# An antibody Fv against a bacterial response regulatory domain

The starting design is an antibody Fv whose heavy and light chains sit side by side on a bacterial response regulatory domain-containing protein. The target as shown may be just one domain of that protein.

Target: MEKALSTGIERILFVDDEMLLVTLGKQMLEPLGYEVTTRTSSIEALELFKAHPNRFDLVMTDMTMPNLPGDELALKIAEIRPGIPVILCTGFSHKITEEKAKEMGINAFLLKPILKGVMAETVRRVLDEKD

Starting design: VH: QVQLQQSGPGLVKPSGTLSLTCAVSGASRRSNVYYSWVRQSPGRGLEWIGGIRSDGDTYYSPSLKSRVTMSVDQPKNQFSLHLTSVTAADTAVYYCARRYSHNVYWGQGTLVTVSS VL: DIQLTQSPSSLSVSVGDRVTITCRASQAINILLAWYQQKPGKAPKLLLYAASNLQSGVPSRFSGSGSGTDFTLTISSLQPEDFATYYCQHQGPKGFFGGGTKVEIK

Co-folded model of the target and the binder:
């Protein structure tokens, strides 16, 4: 059975308040062809998105962050650009159910620690499904 | 079963504009598609001309940037190349290509000759 | 901008030979390199993407390796149908090609 990592050309906004995790996410995604922009502040990520509402094809965000949690960030981003795909990365947070996440425009969850293969498959699937 | 069909004139006068269109069949329209044009002068290697994302963002070879324009017509599933102020040096086989994810499909090529 | 330097520019080889072609990028490009085969009068055909991933339908005698700036295409046992010119291409937004390597059957 042939195993090939999915690749793409899409632009991703990756948000996590931990610098190590945004660095790892970038290091996992950029070799697959994605253009990755990182932010360690959900507030700064939202301001970046407001300034460039059509720049990104996918938002990946941590759930638990200071000031503005990832589920609330996703909601605000969806208000600006309805239909943008969002992946929520979680380390065992139970703040939001899968059913409620769908109501808020969250397309998938990734459980930390995130394996490169799982991330690659999930990102490609979410991007393919929106068309 | 994705197919790219090229069209456009094969003869262009010096100082004129080279115009080619590539029509895609057998694939649904998608966001995040990358379209490109590549040329090959007789007996020479492949030269990337430029690319355009389905959202309209363009990337052009520095040596051609002042003379090249690309566009996408998403409703028709077509993309186009325009190269202005052509000279004999622009005589080449021109290929279109379409990339989505890891898959790349190519047109058959169009020989464009620049001659009086 | 990325410049790709292929070597050698040509090879004369026999059926059954192991063929190695290299591509060097002027700056690091991770694994974002594709290899193409082109026969006279035909459009290029994708062989490998992301340095080492074999495209569907391409024979397993083709393989690729490398990361960063140095990349290699290998044909483990050359077949008569492998006579062609081979190109590397950066898989970035600006898809520059290497200069090509012509593989001729001796």
């Amino acid at each position: 059975m042939e195993k090939a990592l999915s690749t793409g050309i899409e632009r991703i906004l990756f948000v996590d308040d931990e610098m190590l995790l945004v660095t790892l996410g970038k290091q996992m995604l950029e070799p697959l062809g994605y253009e990755v922009t990182t932010r360690t502040s959900s507030i700064e990520a939202l301001e970046l998105f407001k300034a460039h509402p059509n720049r990104f094809d996918l938002v990946m965000t941590d759930m638990t962050m200071p000031n503005l949690p990832g589920d609330e960030l996703a909601l605000k981003i969806a208000e600006i650009r309805p239909g943008i795909p969002v992946i929520l990365c979680t380390g065992f947070s139970h703040k939001i159910t899968e059913e409620k996440a769908k109501e808020m425009g969250i397309n998938a969850f990734l459980l930390k620690p995130i394996l490169k293969g799982v991330m690659a498959e999930t990102v490609r699937r979410v991007l393919d499904e929106k068309d | 079963q994705v197919q790219l069909q090229q069209s456009g004139p094969g003869l262009v006068k010096p100082s004129g504009t080279l115009s080619l269109t590539c029509a895609v069949s057998g694939a649904s329209r998608r966001s995040n598609v990358y379209y490109s044009w590549v040329r090959q002068s007789p007996g020479r290697g492949l030269e990337w001309i430029g690319g355009i994302r389905s959202d309209g963002d363009t990337y052009y070879s520095p040596s051609l940037k002042s003379r090249v324009t690309m566009s996408v017509d998403q409703p028709k599933n077509q993309f186009s190349l325009h190269l202005t102020s052509v000279t004999a040096a622009d005589t080449a086989v021109y290929y279109c290509a379409r990339r989505y994810s890891h898959n790349v499909y190519w047109g058959q090529g169009t020989l464009v000759t620049v001659s009086s | 901008d990325i410049q790709l330097t292929q070597s050698p520019s040509s090879l004369s080889v026999s059926v059954g030979d192991r063929v190695t072609i290299t591509c060097r990028a002027s700056q690091a490009i991770n694994i974002l390199l594709a290899w193409y085969q082109q026969k006279p009068g035909k459009a290029p055909k994708l062989l490998l993407y992301a340095a080492s991933n074999l495209q569907s339908g391409v024979p397993s005698r083709f393989s690729g390796s490398g990361s960063g700036t140095d990349f290699t295409l290998t044909i483990s046992s050359l077949q008569p149908e492998d006579f062609a010119t081979y190109y590397c291409q950066h898989q970035g937004p600006k898809g520059f090609f290497g200069g090509g390597t012509k593989v001729e059957i001796k």

Nothing here has been tested at the bench: all structures and all effects on binding are computed. Residues are numbered sequentially along each chain, without an antibody numbering scheme, and binder residues are labelled heavy or light.

In CDR-H2, heavy Asp55, Asp57 and Tyr59 gather around target Arg11, while heavy Arg53 forms a salt bridge with target Asp57. Heavy Tyr34 and Arg99 rest against target Ile9. CDR-H1 reaches the target's C-terminal Asp131, and CDR-H3 meets the helix carrying target Arg124 and Asp128. CDR-L1 covers target Pro31, Leu32 and Gly33.

Each mutant is built on and compared with the template, meaning the best design up to that point.

## The rim of the interface

Tryptophan in place of heavy Tyr59 is predicted to be neutral. The tyrosine hydrogen-bonds to target Arg11, whereas the indole finds no lasting partner, and heavy Ser31 also loses its bonds to target Asp131. These bonds appear dispensable, and the template is unchanged.

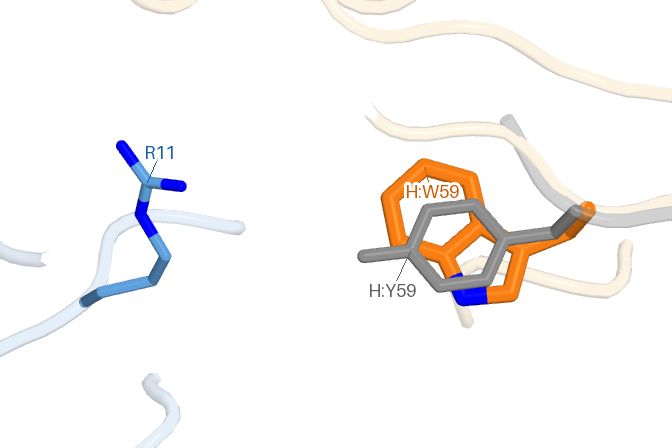
Tryptophan in place of heavy Tyr59 beside target Arg11, with the old side chain gray, the new one orange and the target blue. Only one of the repeated predictions is pictured each time, with dashes for its possible hydrogen bonds; only those that persist from model to model count as bonds in the text.

Serine in place of light Tyr49, together with tyrosine in place of light Leu54, is also predicted to make little difference. The framework Tyr49 only grazes target Ala4, Leu5 and Thr7, and neither new side chain holds a contact. Heavy His102 gains hydrogen bonds to target Thr7, perhaps offsetting the lost bond from heavy Tyr59 to target Arg11. Neither mutation is kept.

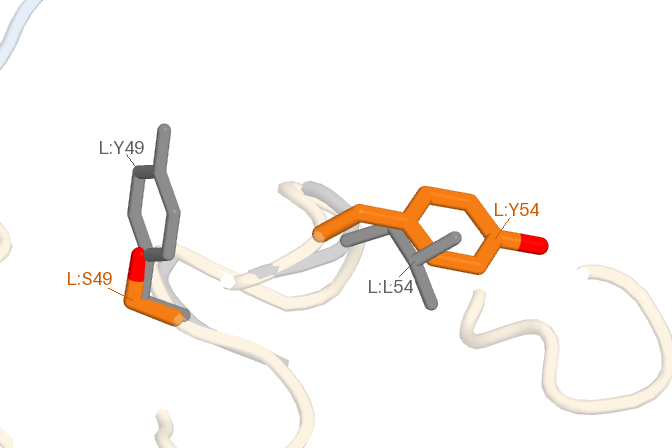
Serine in place of light Tyr49 and tyrosine in place of light Leu54, with the old binder laid onto the new pose and no target residue near enough to draw.

## CDR-H1 and CDR-H2 around target Ile9 and Arg11

A mutant with asparagine in place of heavy Tyr34 and lysine in place of heavy Arg53 is predicted to be strongly deleterious. It cannot be placed reliably on the target. In the template, the tyrosine covers target Ile9, and the arginine bonds to that residue's backbone, lies along target Arg11 and pairs with target Asp57. Asparagine is a poor hydrophobic partner, and lysine keeps the charge but has fewer hydrogen-bond donors, so either could be responsible.

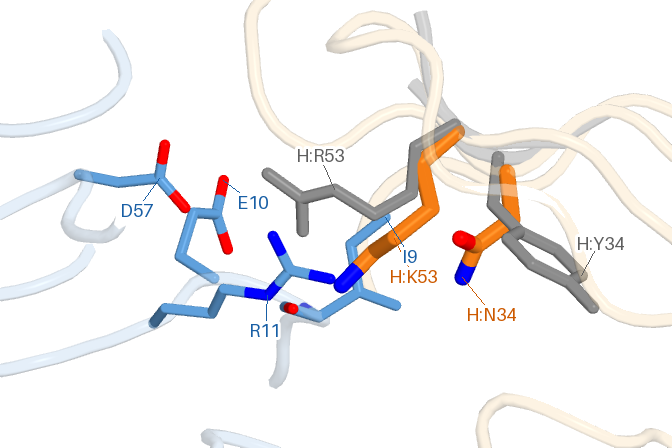
Asparagine in place of heavy Tyr34 and lysine in place of heavy Arg53, laid onto the earlier pose beside target Ile9, Glu10, Arg11 and Asp57.

Lysine in place of heavy Asn32 and methionine in place of heavy Val33 are together predicted to destabilize the complex severely. Again no dependable binding mode emerges. The asparagine sits against target Glu10 and Asp57, and the valine just reaches target Ile9. Lysine might seem suited to those acidic neighbors, but the two longer side chains may lack room.

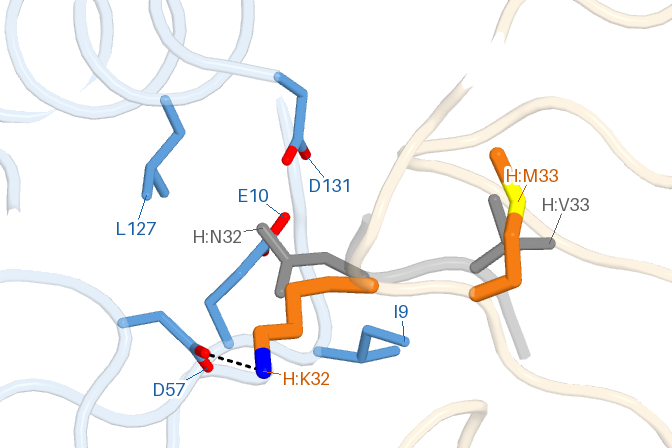
Lysine in place of heavy Asn32 and methionine in place of heavy Val33, near target Ile9, Glu10 and Asp57.

With glycine in place of heavy Asn32 and leucine in place of heavy Tyr59, the predicted effect is beneficial. The glycine trades side-chain packing for a backbone hydrogen bond to target Asp57, while the leucine gives up the bond to target Arg11. Heavy Arg30 and Tyr100 gain bonds to the backbone of target Leu127, and light Ile31 meets target Thr7, although heavy Ser31 releases target Asp131. Removing a side chain may let CDR-H1 settle closer, but neither mutation is tested alone. This mutant becomes the template.

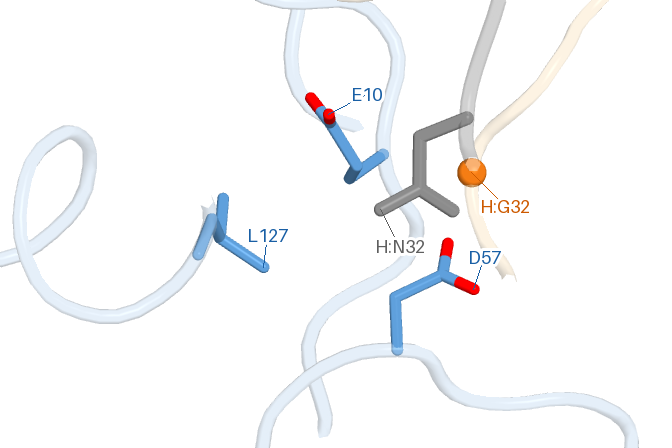
Glycine in place of heavy Asn32, with target Glu10, Asp57 and Leu127.

Glutamine in place of heavy Arg53, combined with leucine in place of light Asn53, is predicted to be deleterious. Glutamine still lies against target Arg11 and removes a close approach of two positive charges, but it loses the salt bridge to target Asp57. Light position 53 only brushes target Ala4 before and after, so the lost bridge is the likelier cause.

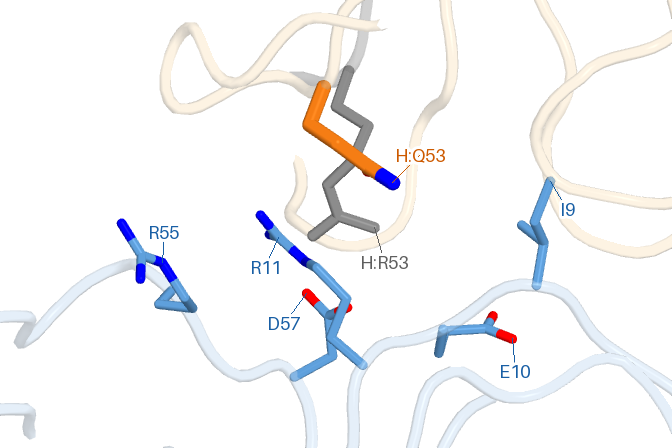
Glutamine in place of heavy Arg53, with target Ile9, Arg11 and Asp57.

The model predicts a large destabilization for glutamate in place of heavy Arg53 with glutamine in place of heavy Asp57. It finds no trustworthy arrangement for the complex. Both original residues form salt bridges, heavy Arg53 with target Asp57 and heavy Asp57 with target Arg11. The mutations remove both pairings and would put a negative charge near a target carboxylate. The template stands.

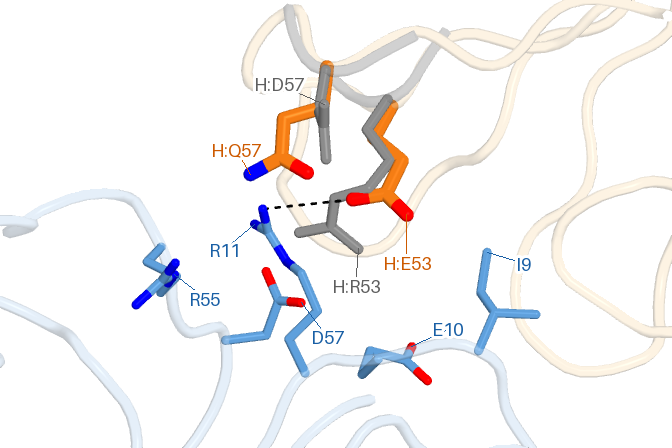
Glutamate in place of heavy Arg53 and glutamine in place of heavy Asp57, near target Glu10, Arg11 and Asp57.

## CDR-H3 and the neighboring light chain

Histidine in place of heavy Tyr100 is predicted to stabilize the complex. The tyrosine hydrogen-bonds to target Asp128 and the backbone of target Leu127, while the histidine only skims these two and target Glu10. Next door, heavy Ser101 gains a bond to target Asp128. A shorter ring may let the serine engage the helix better, and the mutation joins the template.

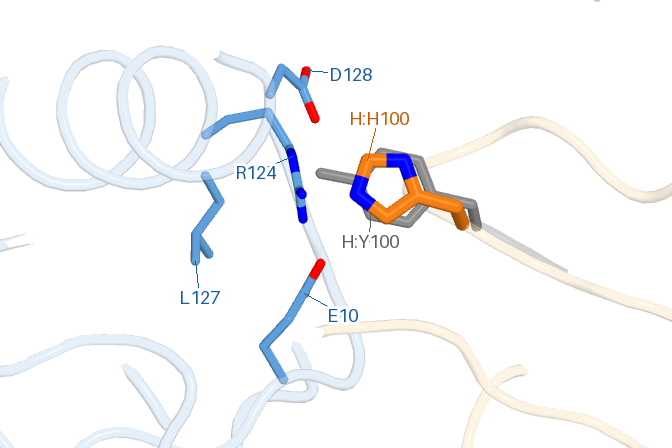
Histidine in place of heavy Tyr100, with target Glu10, Arg124, Leu127 and Asp128.

Leucine in place of light Ala50 is predicted to be deleterious. Alanine hardly reaches target Thr7, whereas leucine presses against target Thr7 and Leu32, and the Fv shifts. New contacts form, including a salt bridge from heavy Arg30 to target Asp128. However, heavy Arg30, Arg53 and Ser101 lose their hydrogen bonds to target Leu127, Ile9 and Arg124, respectively. The added bulk seems to lever the heavy chain out of position, and the alanine stays.

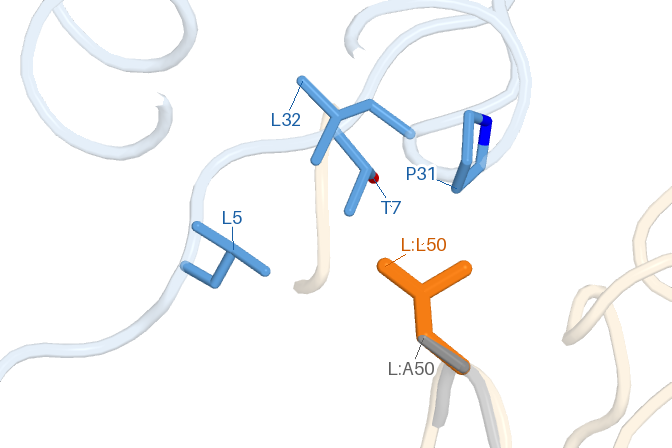
Leucine in place of light Ala50 near target Thr7, Pro31 and Leu32, with the old binder laid onto the new pose.

For glutamate in place of light Asn53, the prediction is neutral. A glancing contact with target Ala4 and Leu5 becomes firmer packing against Ala4, but the new charge forms no salt bridge. This edge position seems to contribute little, and the mutation is not carried forward.

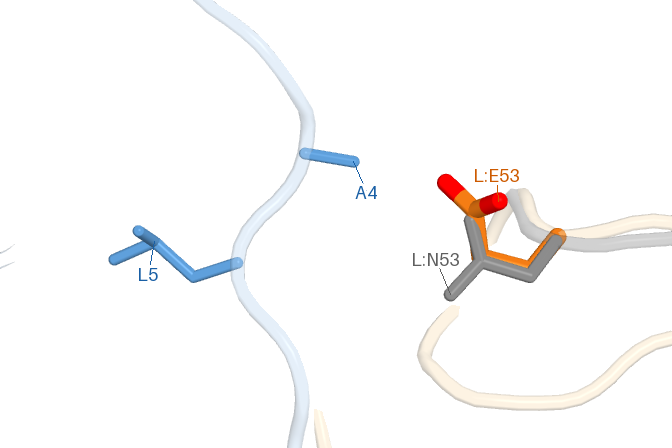
Glutamate in place of light Asn53, beside target Ala4 and Leu5.

Leucine in place of heavy Ser101 is predicted to be highly deleterious. The serine hydrogen-bonds to both target Arg124 and Asp128, and the mutant has no well-defined position on the target. Leucine can make neither bond and probably crowds a small polar site. This single mutation shows how heavily the modelled complex depends on that position.

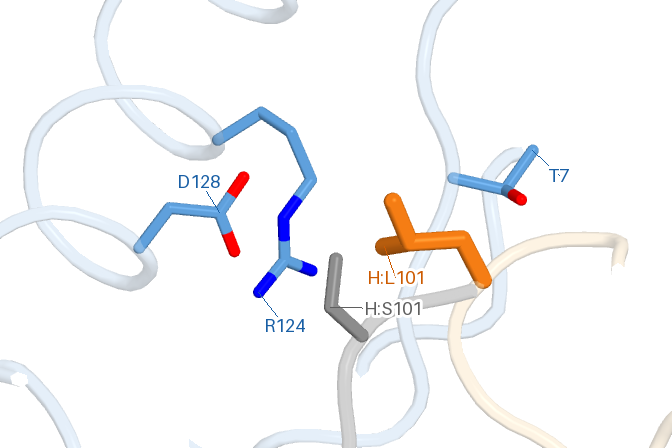
Leucine in place of heavy Ser101, with target Thr7, Arg124 and Asp128.

Histidine in place of heavy Ser101, paired with leucine in place of light Ile31, is likewise predicted to destabilize the complex greatly. No reliable docking results. Histidine can form hydrogen bonds, so its size may be the obstacle between target Arg124 and Asp128. Disturbing the contact of light Ile31 with target Thr7 could also contribute.

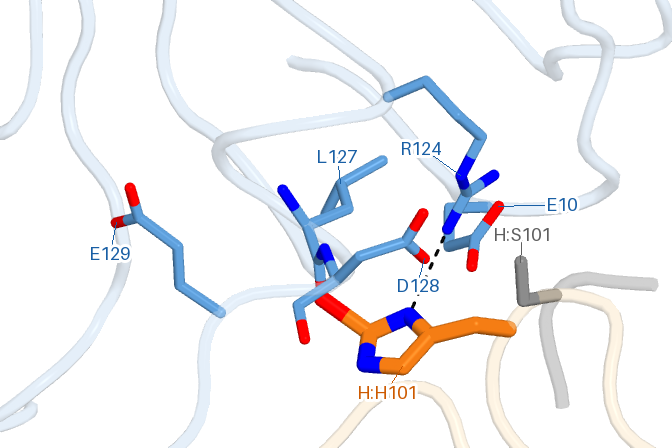
Histidine in place of heavy Ser101, near target Arg124, Leu127 and Asp128.

## The heavy-chain loops across the target face

Lysine in place of heavy Arg30 plus leucine in place of heavy Ser31 is predicted to be deleterious. The arginine's bond to the backbone of target Leu127 disappears, and lysine makes no stable contact. Leucine leans on target Asp57 and Pro85, where serine has only faint contacts. Heavy Arg29 steps in to bond with the backbone of target Leu127 and Asp128, but this rearrangement apparently does not compensate. Both mutations are dropped.

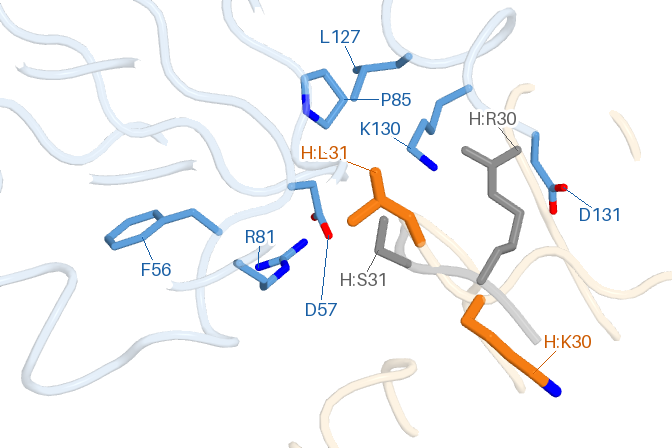
Lysine in place of heavy Arg30 and leucine in place of heavy Ser31, with target Asp57, Pro85, Leu127 and Asp131.

A sharply deleterious effect is predicted for aspartate in place of heavy Arg53 with phenylalanine in place of light Asn53. The mutant's placement is too uncertain to interpret. In the current template, heavy Arg53 bonds to the backbone of target Ile9 and takes target Glu35 as its salt-bridge partner. A short, acidic side chain could do neither. Light Asn53 is peripheral, though a penalty from the phenylalanine cannot be excluded.

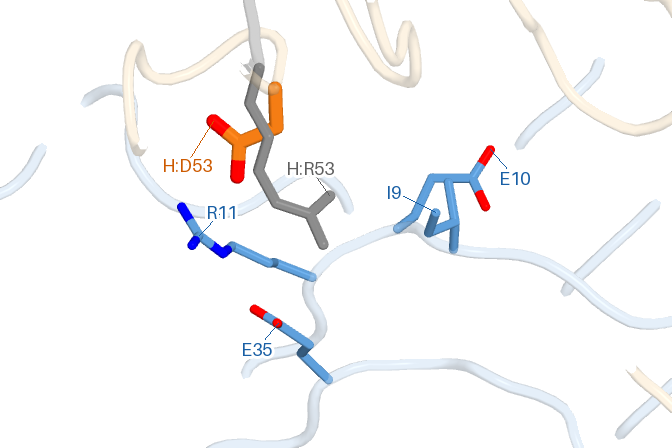
Aspartate in place of heavy Arg53, laid onto the earlier pose beside target Ile9, Glu10, Arg11 and Glu35.

Leucine in place of heavy Tyr34 and phenylalanine in place of heavy His100 are jointly predicted to be beneficial. Leucine preserves the contact with target Ile9, pairing one aliphatic side chain with another. Phenylalanine lies against target Asp128, which the histidine only skims, and may fill the space better without the original tyrosine's hydroxyl. Their separate contributions are unknown, and both enter the template.

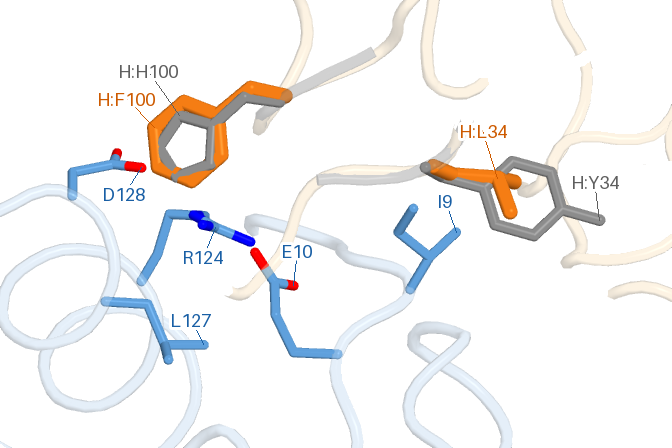
Leucine in place of heavy Tyr34 and phenylalanine in place of heavy His100, with target Ile9, Leu127 and Asp128.

Lysine in place of heavy Arg99, along with arginine in place of heavy Ser101, is predicted to be strongly destabilizing. The lysine loses contact with target Ile9. The new arginine forms a salt bridge with target Asp128, but it replaces the serine's hydrogen bonds and brings a positive charge close to target Arg124. Heavy Arg30 and Gly32 also lose their bonds to the target. One new salt bridge apparently cannot repay these losses, and the template is retained.

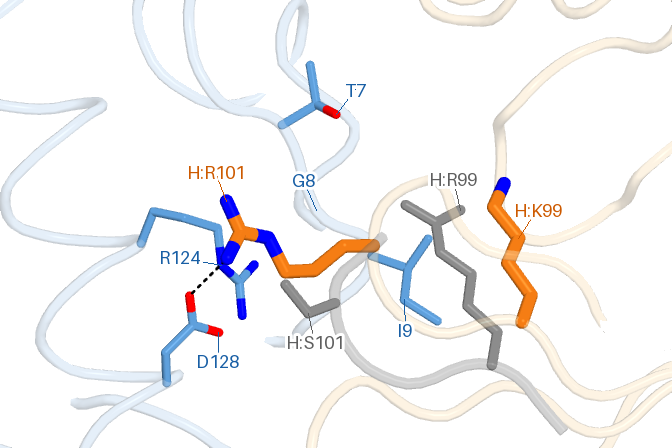
Lysine in place of heavy Arg99 and arginine in place of heavy Ser101, with target Ile9, Arg124 and Asp128.

## What the target favors

The best design carries heavy Gly32, Leu34, Leu59 and Phe100, with the light chain unchanged. Its interface is modelled with confidence, and it is predicted to bind far better than the starting design.

Final design: VH: QVQLQQSGPGLVKPSGTLSLTCAVSGASRRSGVLYSWVRQSPGRGLEWIGGIRSDGDTLYSPSLKSRVTMSVDQPKNQFSLHLTSVTAADTAVYYCARRFSHNVYWGQGTLVTVSS VL: DIQLTQSPSSLSVSVGDRVTITCRASQAINILLAWYQQKPGKAPKLLLYAASNLQSGVPSRFSGSGSGTDFTLTISSLQPEDFATYYCQHQGPKGFFGGGTKVEIK

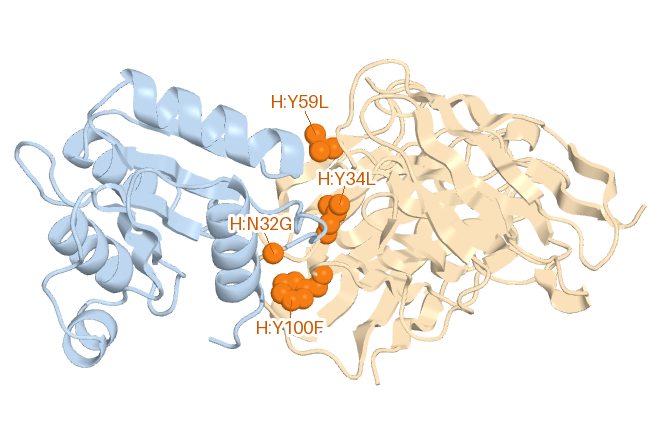
The final complex, with the target pale blue, the binder pale orange and the side chains that differ from the start as orange spheres.

At the target's Arg124 and Asp128, the predictions favor a small hydrogen-bonding residue, serine, at heavy position 101. Every mutant with something larger there fares far worse. Beside it, heavy position 100 does well with a ring shorter than tyrosine.

Around target Arg11, they favor arginine at heavy position 53, which reaches the backbone of target Ile9 and a nearby carboxylate. All its replacements come with a second mutation, but all are predicted to weaken binding. Heavy Asp55 and Asp57 supply the negative charge that target Arg11 pairs with. Target Ile9 is covered by hydrophobic heavy Leu34 and by heavy Arg99, while heavy Gly32 bonds to target Asp57 and heavy Arg30 to the backbone of target Leu127.

CDR-L1 completes the interface over target Thr7 and Pro31 to Gly33, and light position 50 is best kept small. Heavy position 59 and light positions 49, 53 and 54 appear more tolerant. Overall, the predictions argue against adding bulk at the close contacts, removing the CDR-H2 salt bridges, or assuming that lysine can stand in for arginine.